# Substitutions in a nanobody designed against a phage tail assembly protein

The target is a phage tail assembly protein from an unclassified Anaerocolumna.

Target sequence: MNEKEMTTTETVTKVHVIQFKAPYLFECMEYKEIDLSGLDDLSTDDLLTAENMYLKTGGTSINPETTLLYSLILAHIASDKPFEFFGKLPAKEAMKIKKEVYRFFYGRV

Starting nanobody, numbered sequentially rather than by an antibody scheme: QVQLQESGGGLVQAGGSLRLSCAKSGRDEGMLVDGWFRQAPGKEREFVAAIFEHFNFKNYADSVKGRFTILRDKGMNTAYLQMNSLEPEDTAVYYCAAWLGFRGSRRIELFWGQGTQVTVSS

A model of the two together, with the target as the first chain:
């Protein structure tokens, strides 16, 4: 028996979706949120890719997941957004992404 | 495929300057980061500088801060490393690198050039 044949309206919770305080304009489109649900589908290879990119671009933290740069690399991997999407976010919105990545690693599910 | 070609290396006296170039050919859509690394004889390849596409953010190794500048020319699809106040300890093979993402994929790939020799004499 499959897992109840559940619909998105009954039991599926939108985790890792971050709401922006104000619409963010990127490439002539407005965005009110970013969906980081791809965090749940990351493989070991994805994590190693992000770590390697972080280190090879001058990252120095022994805990990359506590840094903004690593968090944005991982958000790029885990979303349908190009990396440049993240470069002009209002600082508070970028910090929400950082917190969500940190919660992914250390938060209770 | 993307191919990277370094140029501008050579022999220079201490205190001098060189500018390295890294021309990219082939597909460069999805460019994330341009970088420079170096490898001195008997040492492992080490990070020198990176410039993040569209972020106007640059990162440097401590040993080169204030002396080296990474630059990008979007029209020529070329990254540069301006090296000033060169020291004998900067002698190494310099490699350019590029990080590319691909549309519809989670993959990020790192591409390397062949390297260009920089020799700084006392």
């Amino acid at each position: 028996m499959n897992e109840k044949e559940m619909t998105t309206t009954e039991t599926v919770t939108k985790v890792h979706v971050i709401q922006f305080k104000a619409p963010y304009l990127f490439e002539c489109m407005e965005y009110k949120e970013i969906d980081l649900s791809g965090l749940d589908d990351l493989s070991t290879d994805d994590l190693l890719t992000a770590e390697n990119m972080y280190l090879k671009t001058g990252g120095t933290s022994i805990n990359p997941e506590t840094t903004l740069l690593y968090s944005l690399i991982l958000a790029h991997i885990a979303s349908d957004k190009p990396f440049e999407f993240f470069g002009k976010l209002p600082a508070k919105e970028a910090m929400k992404i950082k917190k969500e990545v940190y919660r992914f690693f250390y938060g209770r599910v | 495929q993307v191919q990277l070609q370094e140029s501008g290396g050579g022999l220079v006296q201490a205190g001098g300057s060189l500018r390295l170039s890294c021309a990219k050919s082939g597909r460069d859509e999805g460019m994330l980061v341009d970088g420079w690394f170096r490898q001195a004889p008997g040492k492992e390849r080490e990070f020198v500088a990176a410039i993040f596409e569209h972020f106007n953010f640059k990162n440097y190794a401590d040993s080169v801060k204030g002396r080296f500048t990474i630059l990008r020319d979007k029209g020529m699809n070329t990254a540069y490393l301006q090296m000033n106040s060169l020291e004998p300890e900067d002698t190494a093979v310099y490699y350019c690198a590029a990080w590319l993402g691909f549309r519809g994929s989670r993959r990020i790939e790192l591409f390397w050039g062949q390297g260009t020799q920089v020799t700084v004499s006392s």

All structures here, and all verdicts on whether binding rises, falls or holds, are computed rather than measured.

## Trial 1: F to Q at position 52

Is this substitution an improvement or a regression from the starting design?

Result: A large predicted regression. The binder's F52, in CDR2, rests against target T57, L69 and F83. With glutamine, no reliable complex emerges, which suggests that a polar amide suits this greasy patch poorly.

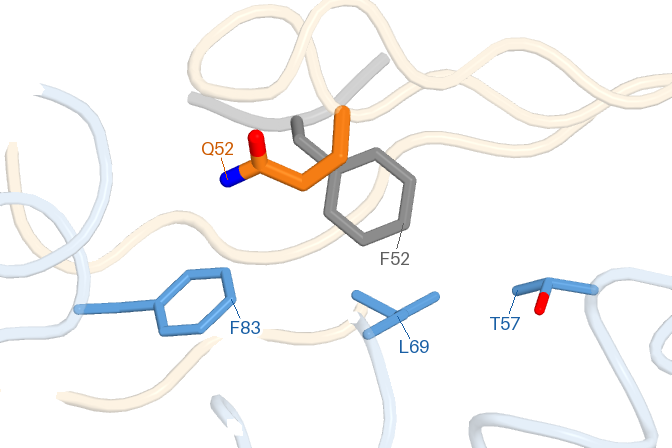
F to Q at position 52 near target T57, L69 and F83, with the old side chain gray, the new one orange and target residues blue. In every panel, a dashed line is a polar contact in that particular model; some don't hold up in repeat predictions, and the text doesn't count them.

## Trial 2: F to M at position 52, W to L at position 99

How does this pair affect binding strength?

Result: Predicted binding falls sharply. The binder loses two aromatic side chains, F52 and CDR3's W99, which lies against target N52, M53 and K56. Both replacements are hydrophobic but offer less surface. The variant has no convincing placement, and neither substitution can be blamed alone.

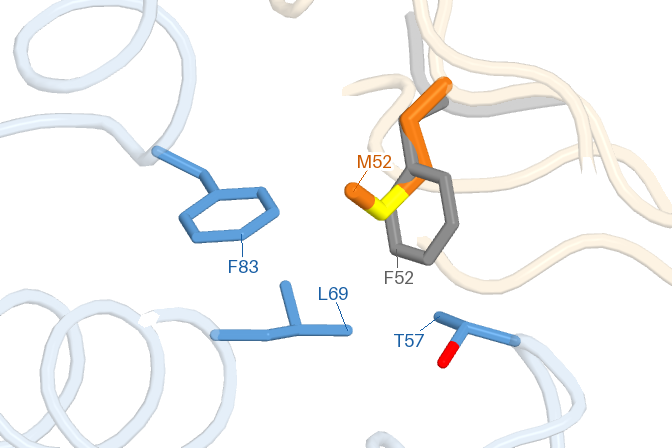
F to M at position 52, near target T57, L69 and F83.

## Trial 3: R to L at position 106

Does this variant bind more tightly than the starting design?

Result: No, it is predicted to bind less tightly. R106, in CDR3, hydrogen bonds to the backbone of target G38 and touches I77. Leucine keeps the I77 contact but cannot make the bond, and binder L110 loses touch with target K56. Either loss may contribute.

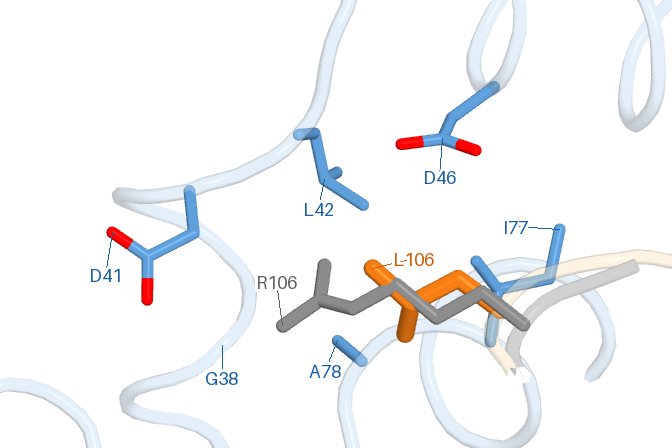
R to L at position 106, near target G38, D41, D46 and I77.

## Trial 4: H to V at position 54, R to P at position 106

Would these substitutions disrupt binding?

Result: No, modelled binding looks undisturbed. In CDR2, H54 touches only target E84, while valine also reaches F83 and G87. Proline keeps target I77 but drops the G38 bond. These and other small shifts may cancel out. The pair is not carried forward.

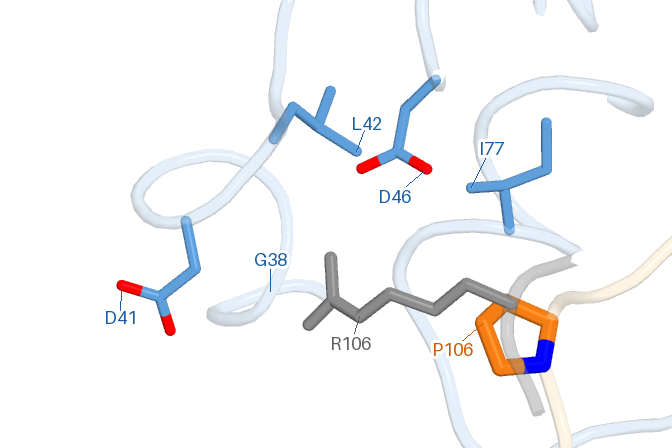
R to P at position 106, near target G38, D41, D46 and I77.

## Trial 5: F to W at position 52

Were the binder to carry tryptophan here, how would it fare?

Result: Likely on par with the starting design, which stays. The larger ring keeps target T57, L69 and F83 and adds M53 and I73. Contacts shift elsewhere too, and binder R106 loses its bond to target G38. The patch seems to tolerate extra bulk without rewarding it.

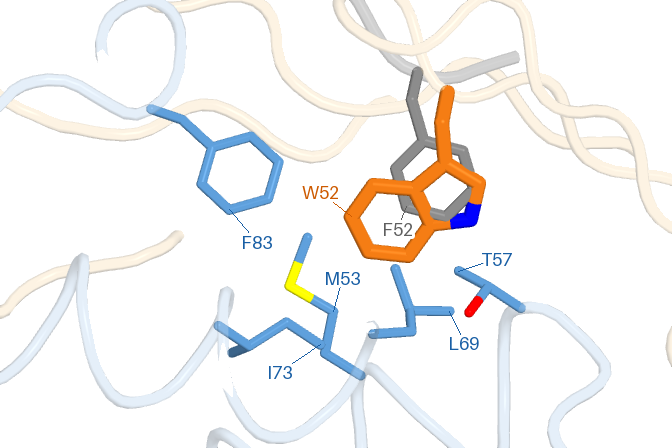
F to W at position 52, among target M53, T57, L69, I73 and F83.

## Trial 6: N to D at position 59

Is aspartate here a step forward or back?

Result: A long step back in predicted binding. N59, in CDR2, hydrogen bonds to the backbone of target T57 and G58. Aspartate has a similar shape, but its side chain is charged and cannot donate a hydrogen bond, which may explain why no dependable complex appears.

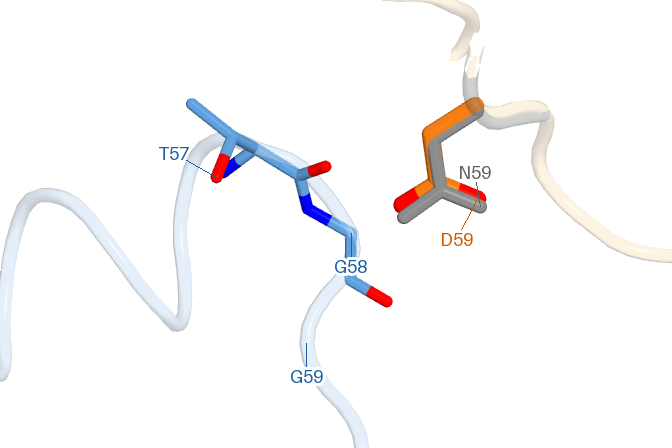
N to D at position 59, overlaid on the earlier design's pose beside target T57, G58 and G59.

## Trial 7: F to T at position 52, R to Y at position 106

What do these substitutions do to binding?

Result: Computed binding drops steeply, and the binder's position becomes uncertain. Small, polar threonine probably covers target L69 and F83 poorly, while tyrosine replaces the arginine that bonds to target G38. Their effects cannot be separated.

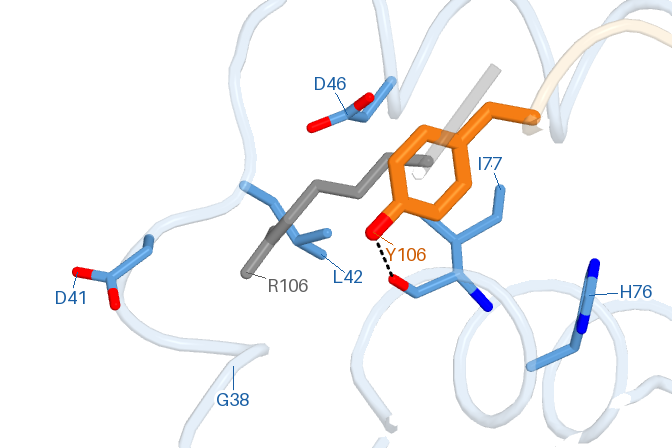
R to Y at position 106, near target G38, D46, H76 and I77.

## Trial 8: F to N at position 52

Does asparagine here tighten binding?

Result: No, binding is predicted to be far weaker. As with glutamine, the binder finds no clear resting place, reinforcing the inference that target L69 and F83 favor a hydrophobic neighbor.

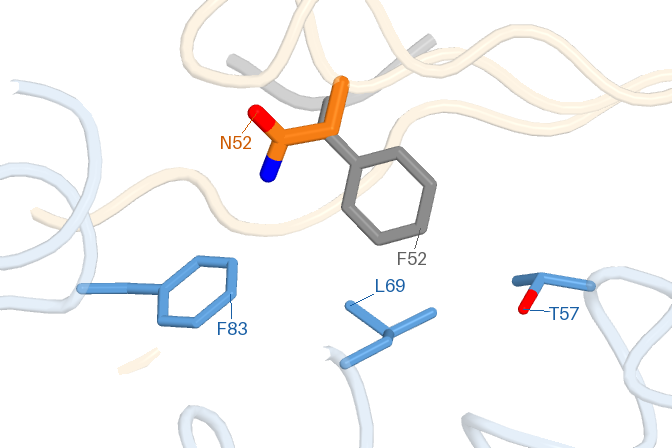
F to N at position 52, near target T57, L69 and F83.

## Trial 9: F to W at position 55

Would tryptophan at this CDR2 position disrupt binding?

Result: No, it enhances predicted binding. The binder's F55 lies against target F83, F86 and G87. Tryptophan keeps these contacts, reaches L72 and hydrogen bonds to the F83 backbone. Its broader ring and its NH donor, which phenylalanine lacks, plausibly account for the gain. This becomes the best design so far.

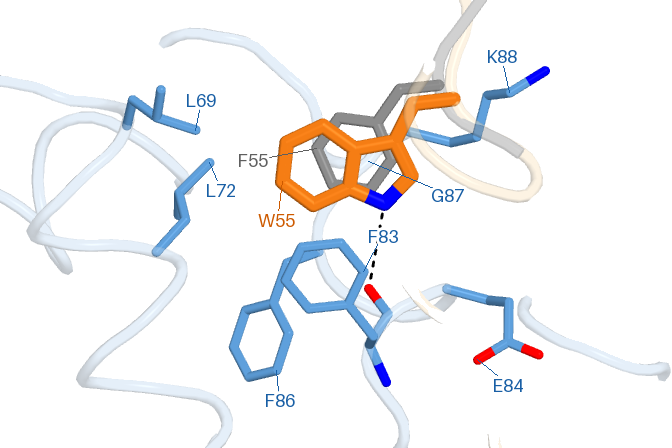
F to W at position 55, near target L72, F83, F86 and G87.

## Trial 10: A to L at position 50, N to S at position 59

How would this pair fare against the best design so far?

Result: Likely far worse, with no trustworthy placement. In CDR2, A50 touches target T57, and N59 bonds to the backbone there. Leucine may crowd the spot, or serine may be too short to keep the bonds.

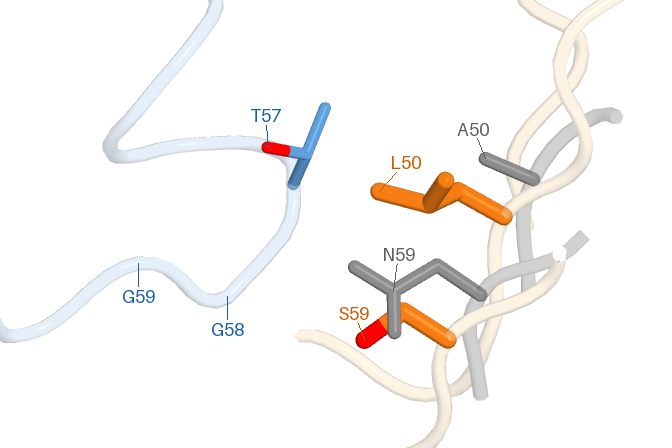
A to L at position 50 and N to S at position 59, near target T57, G58 and G59.

## Trial 11: L to R at position 32, W to D at position 55

Is this variant an improvement or a regression?

Result: A severe predicted regression. L32, in CDR1, touches target M53 and F83, while binder W55 covers target L72, F83, F86 and G87. Both substitutions bring charge to largely nonpolar surfaces, a likely reason no credible complex forms, though either could be responsible.

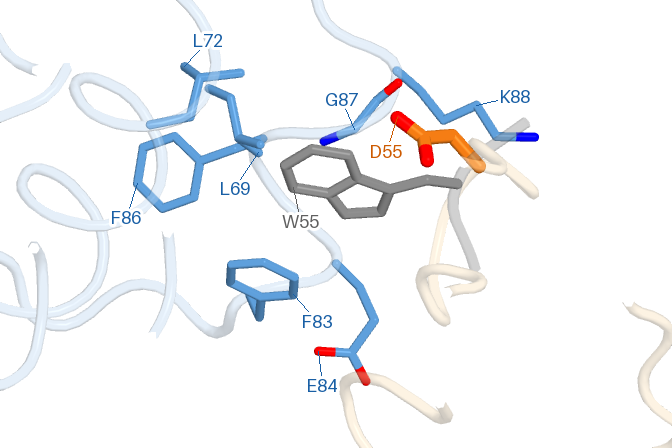
W to D at position 55, overlaid on the earlier design's pose near target L72, F83 and F86.

## Trial 12: H to V at position 54, R to P at position 106

With W55 in place, how does the pair from trial 4 affect binding?

Result: Predicted binding decreases. In the best design so far, R106 bonds to the backbone of target G38 and D41 and forms a salt bridge with D46. Proline keeps only I77, and valine, like histidine, touches only E84. The once neutral pair probably costs more because the arginine now does more.

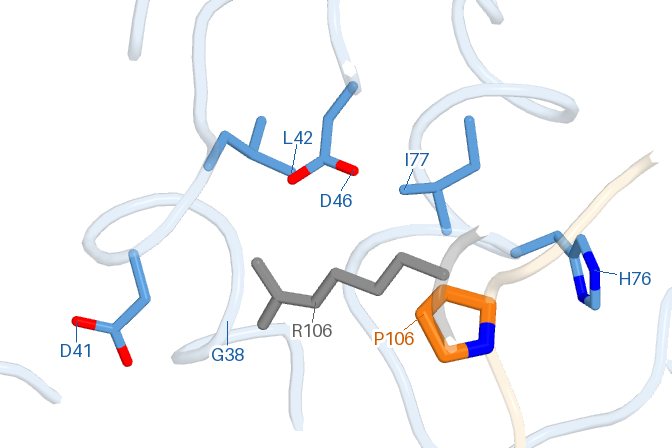
R to P at position 106, near target G38, D41, D46 and I77.

## Trial 13: V to H at position 33

Does this variant hold the target more tightly?

Result: No, it is expected to bind far more loosely. V33, in CDR1, sits against target T57. With histidine, the complex cannot be modelled reliably, perhaps because the larger, more polar ring does not fit.

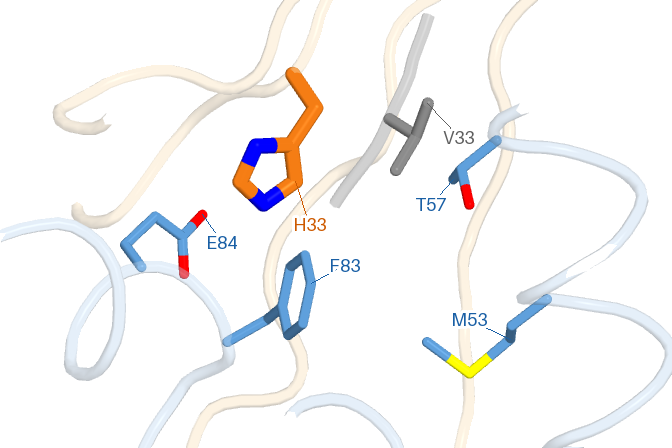
V to H at position 33, near target M53, T57, F83 and E84.

## Trial 14: L to F at position 32, N to D at position 59

Would this combination disturb binding?

Result: Yes, predicted binding is badly disrupted, leaving no settled placement. Aspartate again removes the amide that bonds to target T57 and G58. It is damaging alone in trial 6, so the effect of phenylalanine beside target M53 and F83 remains unknown.

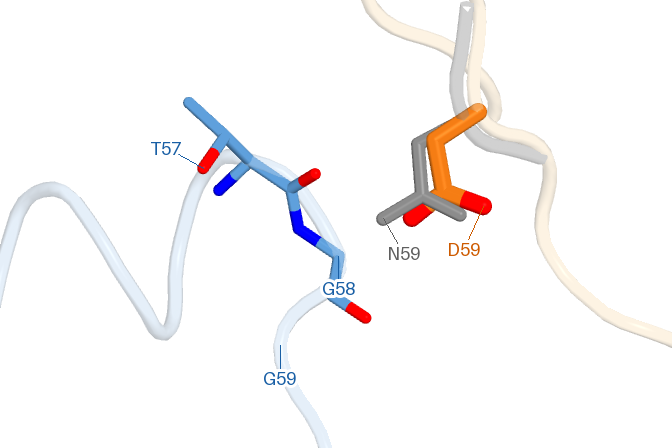
N to D at position 59, overlaid on the earlier design's pose beside target T57, G58 and G59.

## Trial 15: L to M at position 32, F to I at position 52

Were the binder to carry both, how would it compare?

Result: Likely better than the best design so far, and both are kept. Methionine preserves the contacts with target M53 and F83. Isoleucine retains F83 but gives up T57 and L69. Both positions stay hydrophobic, but the contacts do not explain the gain, and neither substitution can take sole credit.

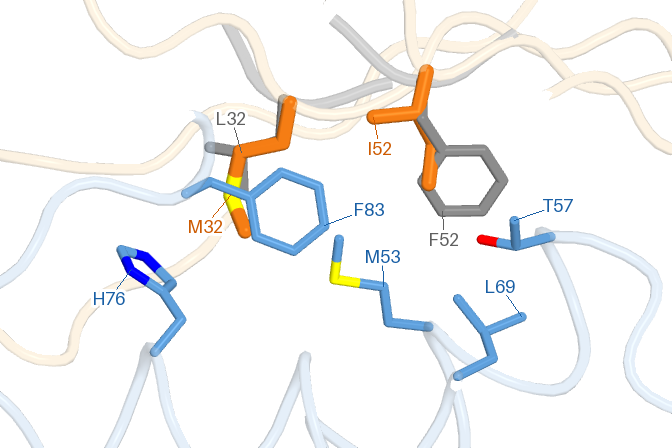
L to M at position 32 and F to I at position 52, near target M53, T57, L69 and F83.

## Trial 16: W to T at position 99

Is threonine here an advance or a setback?

Result: A large predicted setback. The binder's W99 spans target N52, M53 and K56, whereas threonine reaches only M53. Binder F47 also loses target K56. A new salt bridge from binder R103 to target E27 does not compensate, suggesting that broad coverage of this helix matters more.

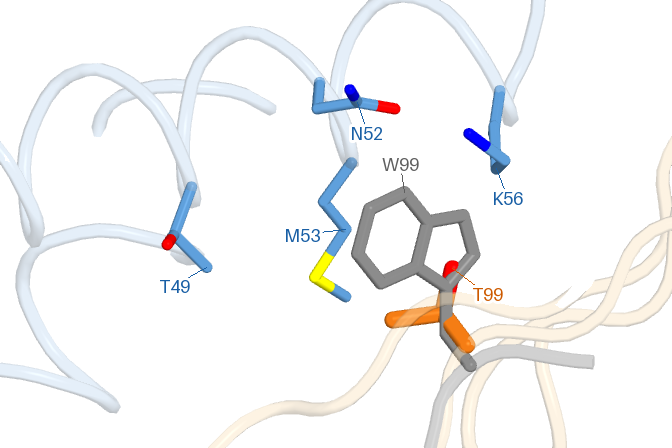
W to T at position 99, near target T49, N52, M53 and K56.

## The final design

The best design overall comes from trial 15 and is predicted to bind far better than the start. It carries L to M at position 32, F to I at position 52 and F to W at position 55.

Final sequence: QVQLQESGGGLVQAGGSLRLSCAKSGRDEGMMVDGWFRQAPGKEREFVAAIIEHWNFKNYADSVKGRFTILRDKGMNTAYLQMNSLEPEDTAVYYCAAWLGFRGSRRIELFWGQGTQVTVSS

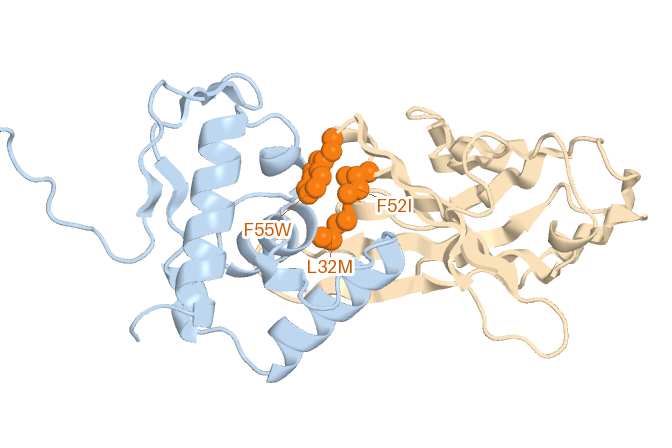
The final complex, with the target pale blue, the binder pale orange and side chains that differ from the start as orange spheres.

## What this target wants

The predictions favor hydrophobic cover around target F83. Binder position 55 does best with tryptophan, which adds a backbone hydrogen bond. Position 52 accepts phenylalanine or tryptophan, and isoleucine does better when paired with methionine at position 32.

Along target N52 to G58, they favor the binder's broad W99, compact V33 and hydrogen bonding N59. They also favor arginine at position 106, which ends up bonded to the backbone of target D41 and paired with D46.

They argue against polar amides at binder position 52, aspartate at 59, histidine at 33, threonine at 99 and leucine at 106. Charges at 32 and 55, and leucine at 50 with serine at 59, also look harmful, though that evidence comes only from paired substitutions.